Fitting a nanobody to a charged surface of NusA

A protein surface that mixes acidic side chains, exposed backbone and greasy patches poses an awkward problem: a binder must cover the hydrocarbon while replacing the hydrogen bonds that the polar groups made with water. This site on a probable transcription termination protein, NusA from Methanomicrobiales, was such a surface. All structures and binding effects here were computed, not measured.

The target sequence: MERTIGFKERRYIEELRILTRATALDCIIDERFERVVYVIRQGDMGLAIGKKGENIRRLQNVLGKKVEMVEYADDIRQFISNMFKPAEVTGIEDAEKAGTVNIVVRQKGDLGVAIGKGGATIEKARLLLRRYHGLEIVDVRQEEKPVGQQ

The starting nanobody: QVQLQESGGGLVQAGGSLRVSCAASGRTLSNYTVAWFRQAPGKEREFLAAMYPQGLKLYGDSVRGRFTISRDYAKNSVDLQLDGLRPEDTAVYYCAAKRPGGGNVRSGNYDYWGQGTQVTVSS

Predicted starting complex, target first:
Amino acid sequence: MERTIGFKERRYIEELRILTRATALDCIIDERFERVVYVIRQGDMGLAIGKKGENIRRLQNVLGKKVEMVEYADDIRQFISNMFKPAEVTGIEDAEKAGTVNIVVRQKGDLGVAIGKGGATIEKARLLLRRYHGLEIVDVRQEEKPVGQQ
Amino acid sequence: QVQLQESGGGLVQAGGSLRVSCAASGRTLSNYTVAWFRQAPGKEREFLAAMYPQGLKLYGDSVRGRFTISRDYAKNSVDLQLDGLRPEDTAVYYCAAKRPGGGNVRSGNYDYWGQGTQVTVSS
């Protein structure tokens, strides 16, 4: 199923291109968290963010909204990892219902980072995973250590 | 181009097991999302299981716990182990493949389809 991009989102994509020279494949206006989430073409994140974040800050000023950027990947595991940075995602698992998954992170400290303040990070990931793969994230869990590892 | 062929269907008694196999020619399946569907006469096609190239496995609710999807790299196949079979599992079983990327793996939007293999479960 092809994803649709509204008129306002297309304007935001053009603003990003003008300001940063990066290409966004997609743009989601996330009213709940008062942000704009861009999906950035693989390889363009440096241009989009800019040196020491100068481009993303300028874009935020122009749009008057918070801006978040996620690098696209065809590989679902890599794309999910990009959604949750800097938390280290080590896996994705089928959950107990069709179309649901759990996200596995390396360390206990990654749990809080993966959820984000007020759930902002996990809800961004939910939005993108629904949009791109039709999957619902149920939970984020810490990876269990193998027996004998300390 | 990818050409898919299912095999392993047949007649089995309720409670029995079968293994159906989806073999490919032309290209390796290791880089494709591969799914199994089934369709009984007069019913809509039903999603059973999918396997992403990196190993994520997803199951439909009606078969979770009974069916197991797996990839055999040596045979270039994706197999579905059918355990605890019931008469209502009687259907033609189809495999399908698509390139990785976006899209709902549970939908029927796949690039390549096999011809199907009949599974019949007697009471």
């Amino acid at each position: 199923m092809e994803r649709t991009i509204g008129f306002k989102e297309r304007r935001y994509i053009e603003e990003l291109r003008i300001l940063t020279r990066a290409t966004a494949l997609d743009c989601i206006i996330d009213e709940r968290f008062e942000r704009v989430v861009y999906v950035i073409r693989q390889g363009d994140m440096g241009l989009a963010i800019g040196k020491k974040g100068e481009n993303i800050r300028r874009l935020q000023n122009v749009l008057g909204k918070k801006v978040e950027m996620v690098e696209y990947a065809d590989d679902i595991r890599q794309f999910i990892s990009n959604m949750f940075k800097p938390a280290e995602v080590t896996g994705i698992e089928d959950a107990e219902k069709a179309g649901t998954v759990n996200i596995v992170v390396r360390q206990k400290g990654d749990l809080g980072v993966a959820i984000g303040k007020g759930g902002a990070t996990i809800e961004k990931a939910r939005l993108l995973l629904r949009r791109y793969h039709g999957l619902e994230i149920v939970d984020v869990r810490q990876e269990e250590k193998p027996v004998g590892q300390q | 181009q990818v050409q898919l062929q299912e095999s392993g269907g047949g007649l089995v008694q309720a409670g029995g097991s079968l293994r159906v196999s989806c073999a490919a020619s032309g290209r390796t399946l290791s880089n494709y999302t591969v799914a199994w569907f089934r369709q009984a006469p007069g019913k809509e096609r039903e999603f059973l299981a999918a396997m992403y190239p990196q190993g994520l496995k997803l199951y439909g609710d009606s078969v979770r716990g009974r069916f197991t999807i797996s990839r055999d790299y040596a045979k270039n196949s994706v197999d579905l182990q059918l355990d605890g079979l019931r008469p209502e599992d009687t259907a033609v079983y189809y495999c399908a493949a698509k390139r990785p990327g976006g899209g709902n793996v549970r939908s029927g939007n796949y690039d390549y389809w096999g011809q199907g293999t009949q599974v019949t479960v007697s009471s």

Numbering runs sequentially along each chain rather than following an antibody scheme. Each trial was compared with the reference, the best design up to that point.

The first trial was Leu58Phe in the binder's CDR2, where leucine packed against the target's Asp94 and Leu135. The swap was predicted to weaken binding sharply. The variant had no reliable docked position, perhaps because a rigid ring did not fit where the branched chain had.

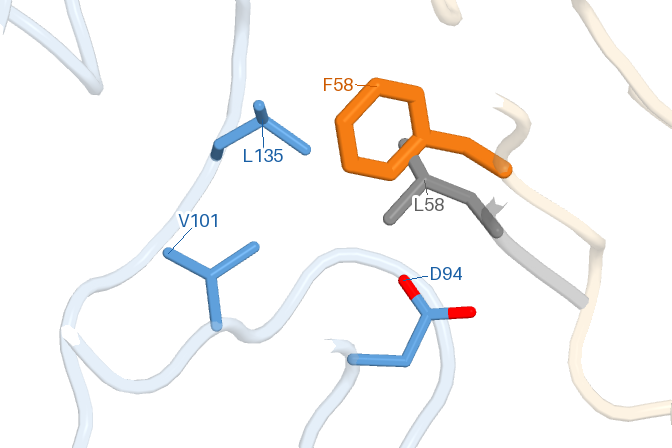
Leu58Phe near the target's Asp94, Val101 and Leu135, with the old side chain gray, the new one orange and target residues blue. Here and below, any dashes link polar atoms that lie close in one sampled model; the text follows the consensus of the predictions, so the two can differ.

Leu56Phe changed a nearby CDR2 leucine, which rested on Ile92 and Glu93 in a target strand. The computed outcome was a large loss. No convincing complex emerged, suggesting that this spot also lacked room for a ring.

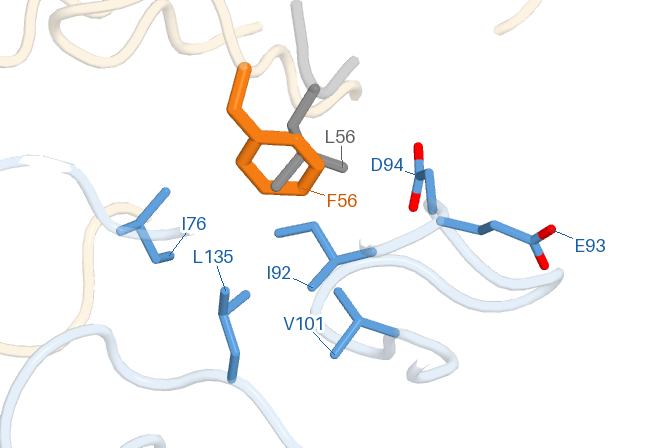
Leu56Phe near the target's Ile76, Ile92, Glu93 and Asp94.

Tyr52Trp + Tyr59Leu replaced two CDR2 tyrosines: Tyr52 lay against the target's helical Ile76, and the backbone of Tyr59 hydrogen-bonded to the target's Asp94. The pair made predicted binding much weaker. Docking became uncertain, and neither swap could be blamed individually.

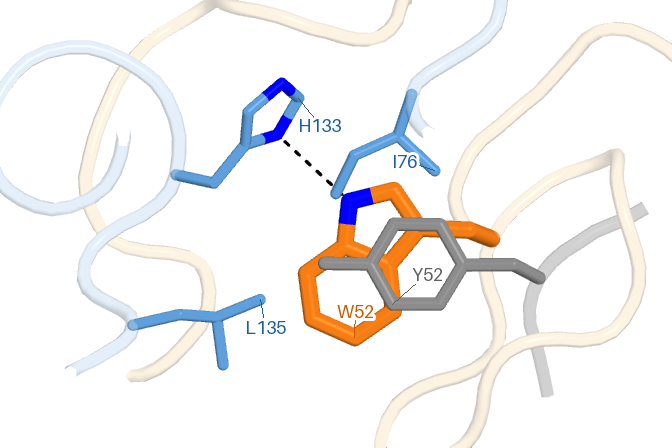
Tyr52Trp near the target's Ile76, His133 and Leu135.

Gly103Arg altered a CDR3 glycine that shared a backbone hydrogen bond with the target's Tyr132. Modelled affinity was far lower than the reference's, with no dependable pose. Glycine permits close approaches and unusual backbone angles, and arginine may have denied the loop either.

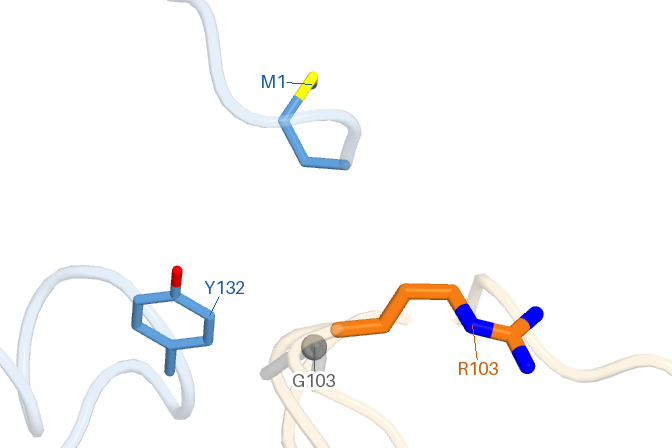
Gly103Arg, overlaid on the reference pose, near the target's Met1 and Tyr132.

Thr33Val replaced a hydroxyl with a methyl in CDR1, at a position with no steady target contact. Per the model, it probably boosted affinity, and the variant became the reference. Valine made no steady contact either, but the binder's Tyr52 and Val105 gained hydrogen bonds to the target's His133, the latter backbone to backbone. The binder's Arg106 lost its bond to the backbone of the target's Gly134. The effect seemed indirect, perhaps a resettling of neighboring loops.

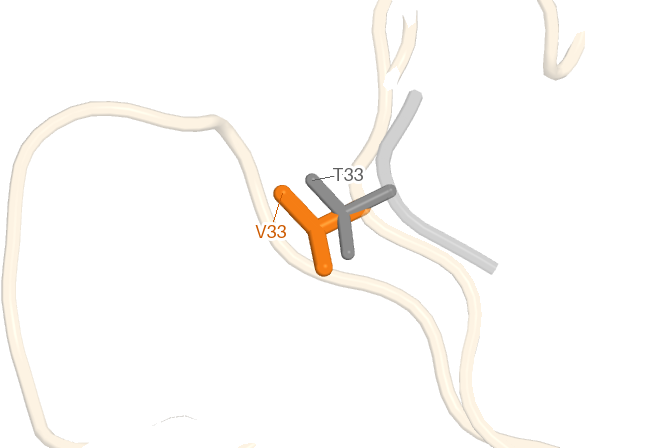
Thr33Val, with no target residue close enough to draw.

Leu58Gly + Asn104His removed the side chain covering the target's Asp94 and Leu135 and changed a CDR3 asparagine lying on the target's Gly134. Together they greatly weakened predicted binding, and the model could not place the nanobody with confidence. Lost packing, crowding by histidine or both could have been responsible.

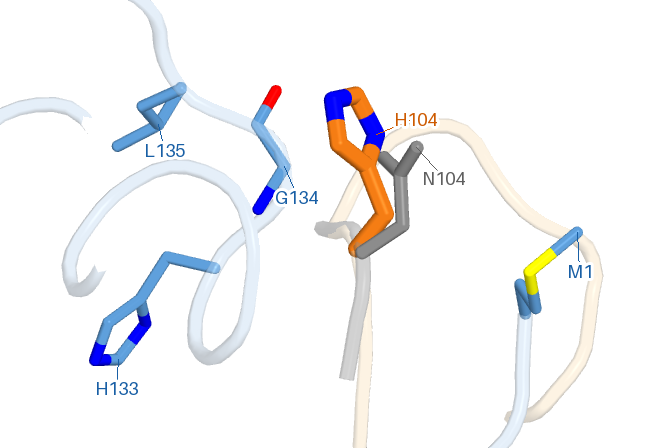
Asn104His, overlaid on the reference pose, near the target's His133, Gly134 and Leu135.

Gly101Asn added a side chain in CDR3, where the glycine backbone now hydrogen-bonded to the target's Tyr72. The predicted outcome was essentially no change, so the reference stayed. Asparagine hydrogen-bonded to the target's Tyr72 and His133 and the backbone of Ala73 and Asp74, packed among Tyr72, Tyr132 and His133, and bonded to Arg3 through its own backbone. The cost of stripping water from these polar groups may have cancelled the gain.

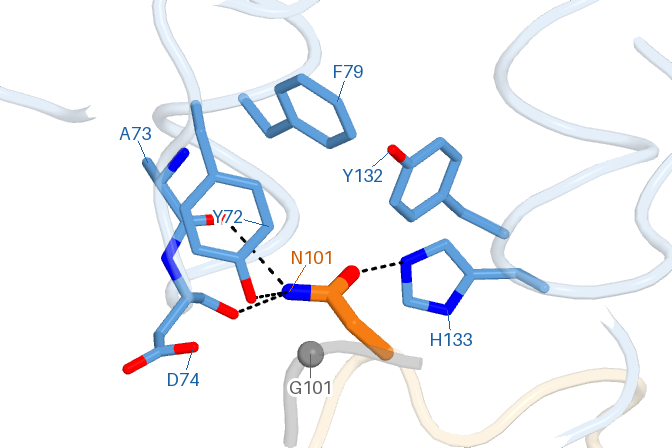
Gly101Asn near the target's Tyr72, Ala73, Asp74, Tyr132 and His133.

Gly101Trp put the largest side chain on that same glycine beside the target's Tyr72. It made modelled binding far weaker. No credible pose remained, so a space that had admitted asparagine was probably too tight for an indole.

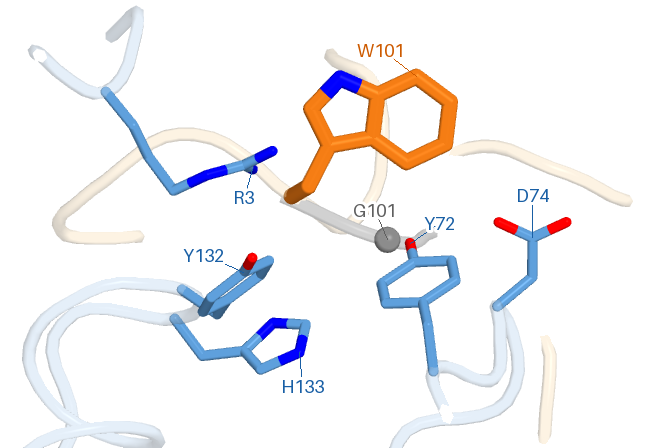
Gly101Trp near the target's Arg3, Tyr72, Asp74, Tyr132 and His133.

Leu58Phe + Tyr59Ser changed the leucine on the target's Asp94 and Leu135 along with a tyrosine that now only grazed the target's Asp94 and Ala98. Predicted affinity was much lower, and docking was unreliable. Phenylalanine alone had done the same earlier, so this said little about serine.

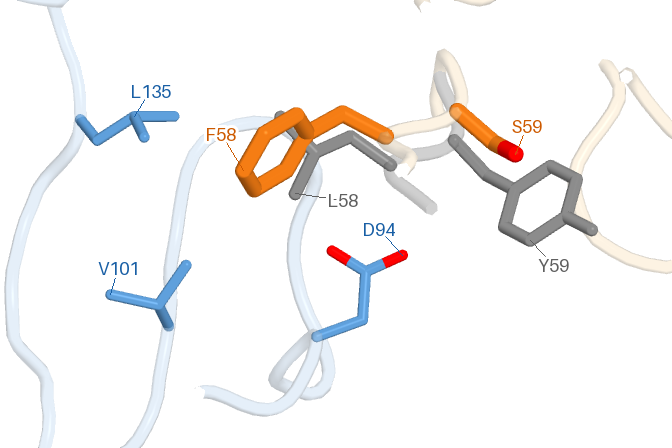
Leu58Phe + Tyr59Ser near the target's Asp94, Val101 and Leu135.

Leu58Lys brought a positive charge to the leucine position packed against the target's Asp94 and Leu135. Per the model, it probably lowered affinity a great deal. No well-defined complex formed despite the nearby acid, which suggested that the position depended on leucine's shape and greasiness.

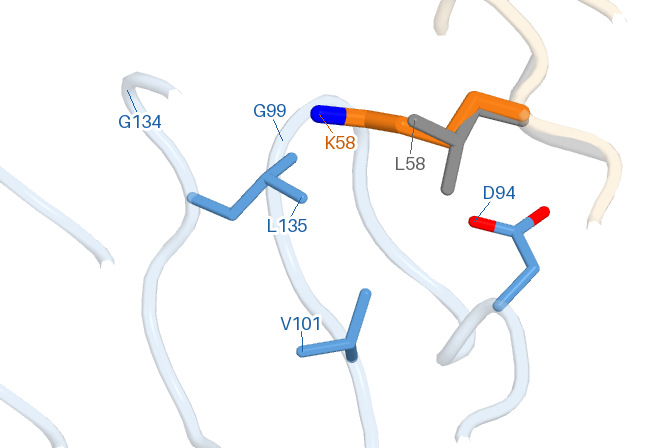
Leu58Lys, overlaid on the reference pose, near the target's Asp94, Val101 and Leu135.

Tyr59Lys placed the charge one residue along, where tyrosine brushed the target's Asp94 and Ala98. It was predicted to weaken binding severely. Lysine did form a salt bridge with Asp94, but other binder contacts vanished: Gln54's hydrogen bond to Asp75, Arg64's packing on Lys97 and Gly101's backbone bond to Tyr72. The tyrosine may have supported the binder's shape in a way that an ion pair could not replace.

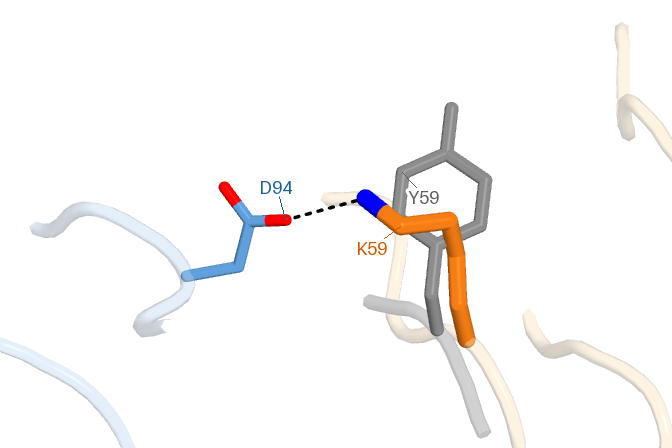
Tyr59Lys beside the target's Asp94.

Leu29Ile + Gln54Glu combined a CDR1 position lacking steady target contact with a CDR2 glutamine that touched and hydrogen-bonded to the target's Asp75. The computed outcome was an improvement, and both swaps joined Thr33Val in the reference. Ile29 stayed out of steady contact, while Glu54 packed on the target's Asp75 and Arg77. The binder's Gly101 traded its backbone bond from Tyr72 to Arg3, and its Arg64 stopped packing on Lys97. Arg77 may have offset the repulsion between Glu54 and Asp75, but the contacts did not clearly explain the gain, and neither swap was tested alone.

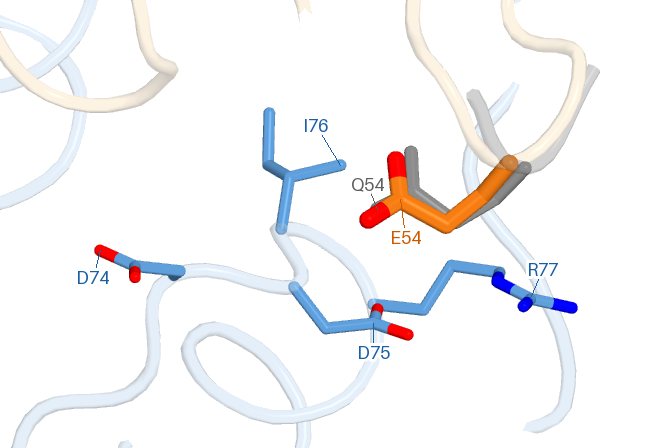
Gln54Glu near the target's Asp74, Asp75, Ile76 and Arg77.

Pro100Ile changed a CDR3 proline in only light contact with the target's Tyr72, Asp74 and His133. It made predicted binding much weaker. Isoleucine packed against Asp74, a poor partner for hydrocarbon, and losing proline's ring may also have loosened the loop.

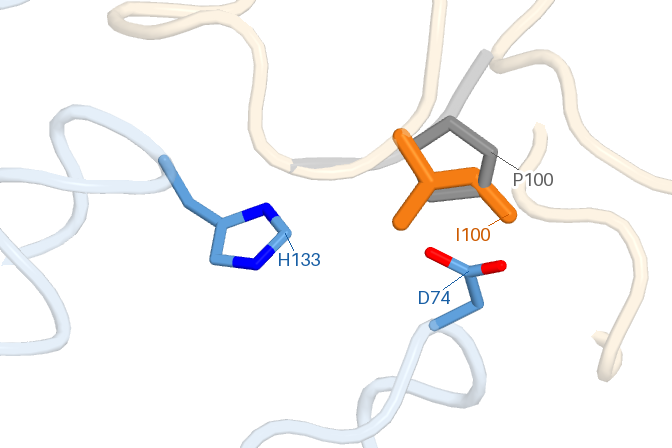
Pro100Ile near the target's Asp74 and His133.

Gly101Asn was tried on the updated reference, whose glycine backbone bonded to the target's Arg3. This time modelled affinity was lower. Asparagine kept that bond and rebuilt its earlier network, while the binder's Arg64 regained packing on Lys97 but lost its bond to the Ala95 backbone. The contacts offered no clear reason for the difference, but in neither setting had extra hydrogen bonds brought a predicted benefit.

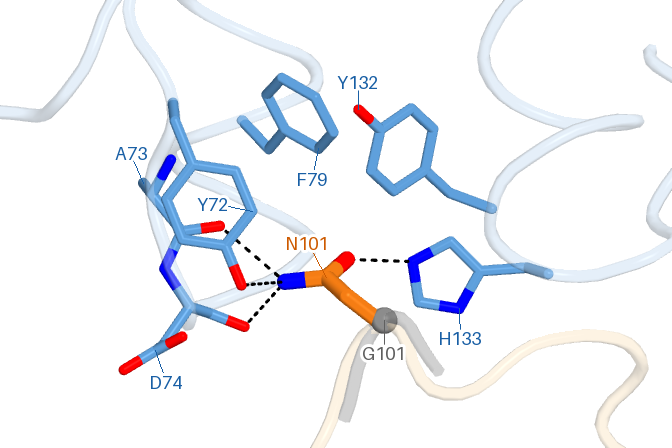
Gly101Asn near the target's Tyr72, Ala73, Asp74, Tyr132 and His133.

Leu56Met + Tyr59Asp replaced the leucine on the target's Ile92 and Glu93 and the tyrosine skimming its Asp94 and Ala98. Per the model, the pair probably cut affinity steeply, leaving no trustworthy pose. Aspartate could have been repelled by Asp94, although methionine's share was unknown.

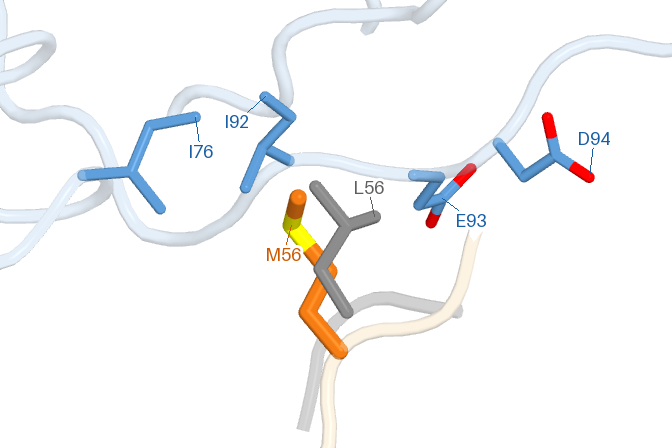
Leu56Met, overlaid on the reference pose, near the target's Ile76, Ile92, Glu93 and Asp94.

Glu54Trp + Gly103Asn changed the glutamate against the target's Asp75 and Arg77 and the glycine bonded to the backbone of its Tyr132. The pair was predicted to weaken binding greatly, and docking was unresolved. That fitted a need for glycine at position 103, but tryptophan's bulk could equally have been the cause.

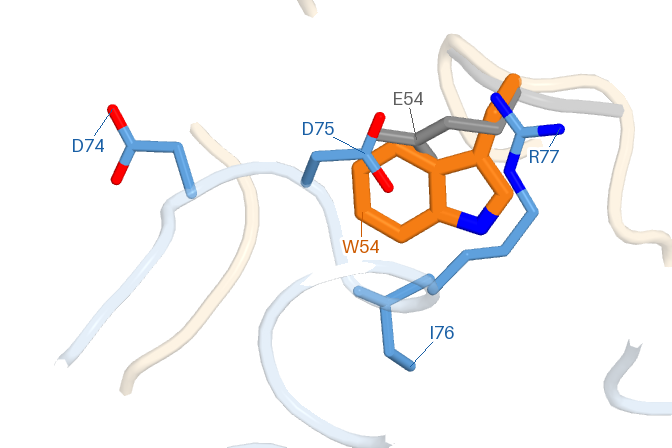
Glu54Trp, overlaid on the reference pose, near the target's Asp75, Ile76 and Arg77.

Tyr52Arg replaced a ring that packed on the target's Ile76 and His133 and hydrogen-bonded to the latter. The predicted outcome was a large loss, with no settled pose. A flexible, charged chain was probably a poor substitute for a flat ring with a well-placed hydroxyl.

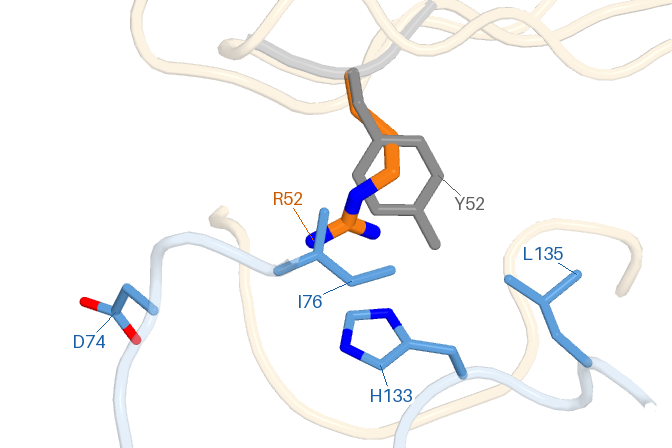
Tyr52Arg near the target's Asp74, Ile76, His133 and Leu135.

The best design overall carried Leu29Ile + Thr33Val + Gln54Glu. It had a confidently modelled interface and was predicted to bind far better than the start.

Its sequence: QVQLQESGGGLVQAGGSLRVSCAASGRTISNYVVAWFRQAPGKEREFLAAMYPEGLKLYGDSVRGRFTISRDYAKNSVDLQLDGLRPEDTAVYYCAAKRPGGGNVRSGNYDYWGQGTQVTVSS

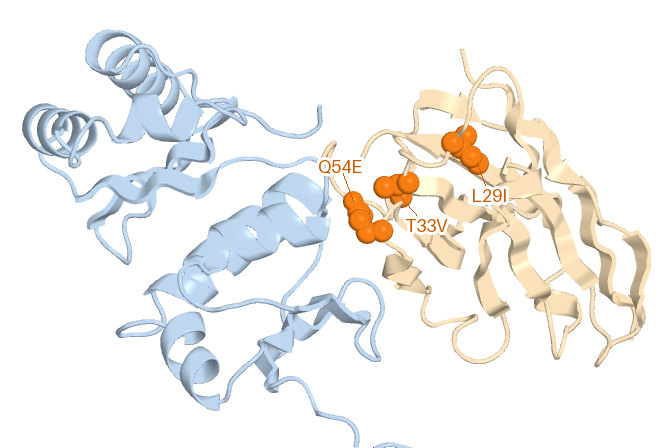
The final complex, with the target pale blue, the binder pale orange and side chains that differ from the start as orange spheres.

The predictions favored a closely fitted CDR2: Tyr52 against the target's Ile76 and His133, Leu56 on Ile92 and Glu93, and Leu58 on Asp94 and Leu135. They also favored keeping Tyr59, despite its light contact, and accepted Glu54 beside Asp75 and Arg77. In the binder's framework, Arg64 paired with the target's Asp94 and Asp61 bonded to the Ala98 backbone, though neither was varied.

In CDR3, the predictions favored Pro100 and glycines at 101 and 103, with the backbones of Gly101, Gly103 and Val105 bonding to the target's Arg3, Tyr132 and His133, respectively. They argued against extra bulk at the tight contacts and against adding lysine just because an acid was near. What this target appeared to want was preserved packing and backbone hydrogen bonds, with room for conservative swaps such as Thr33Val outside the contact surface.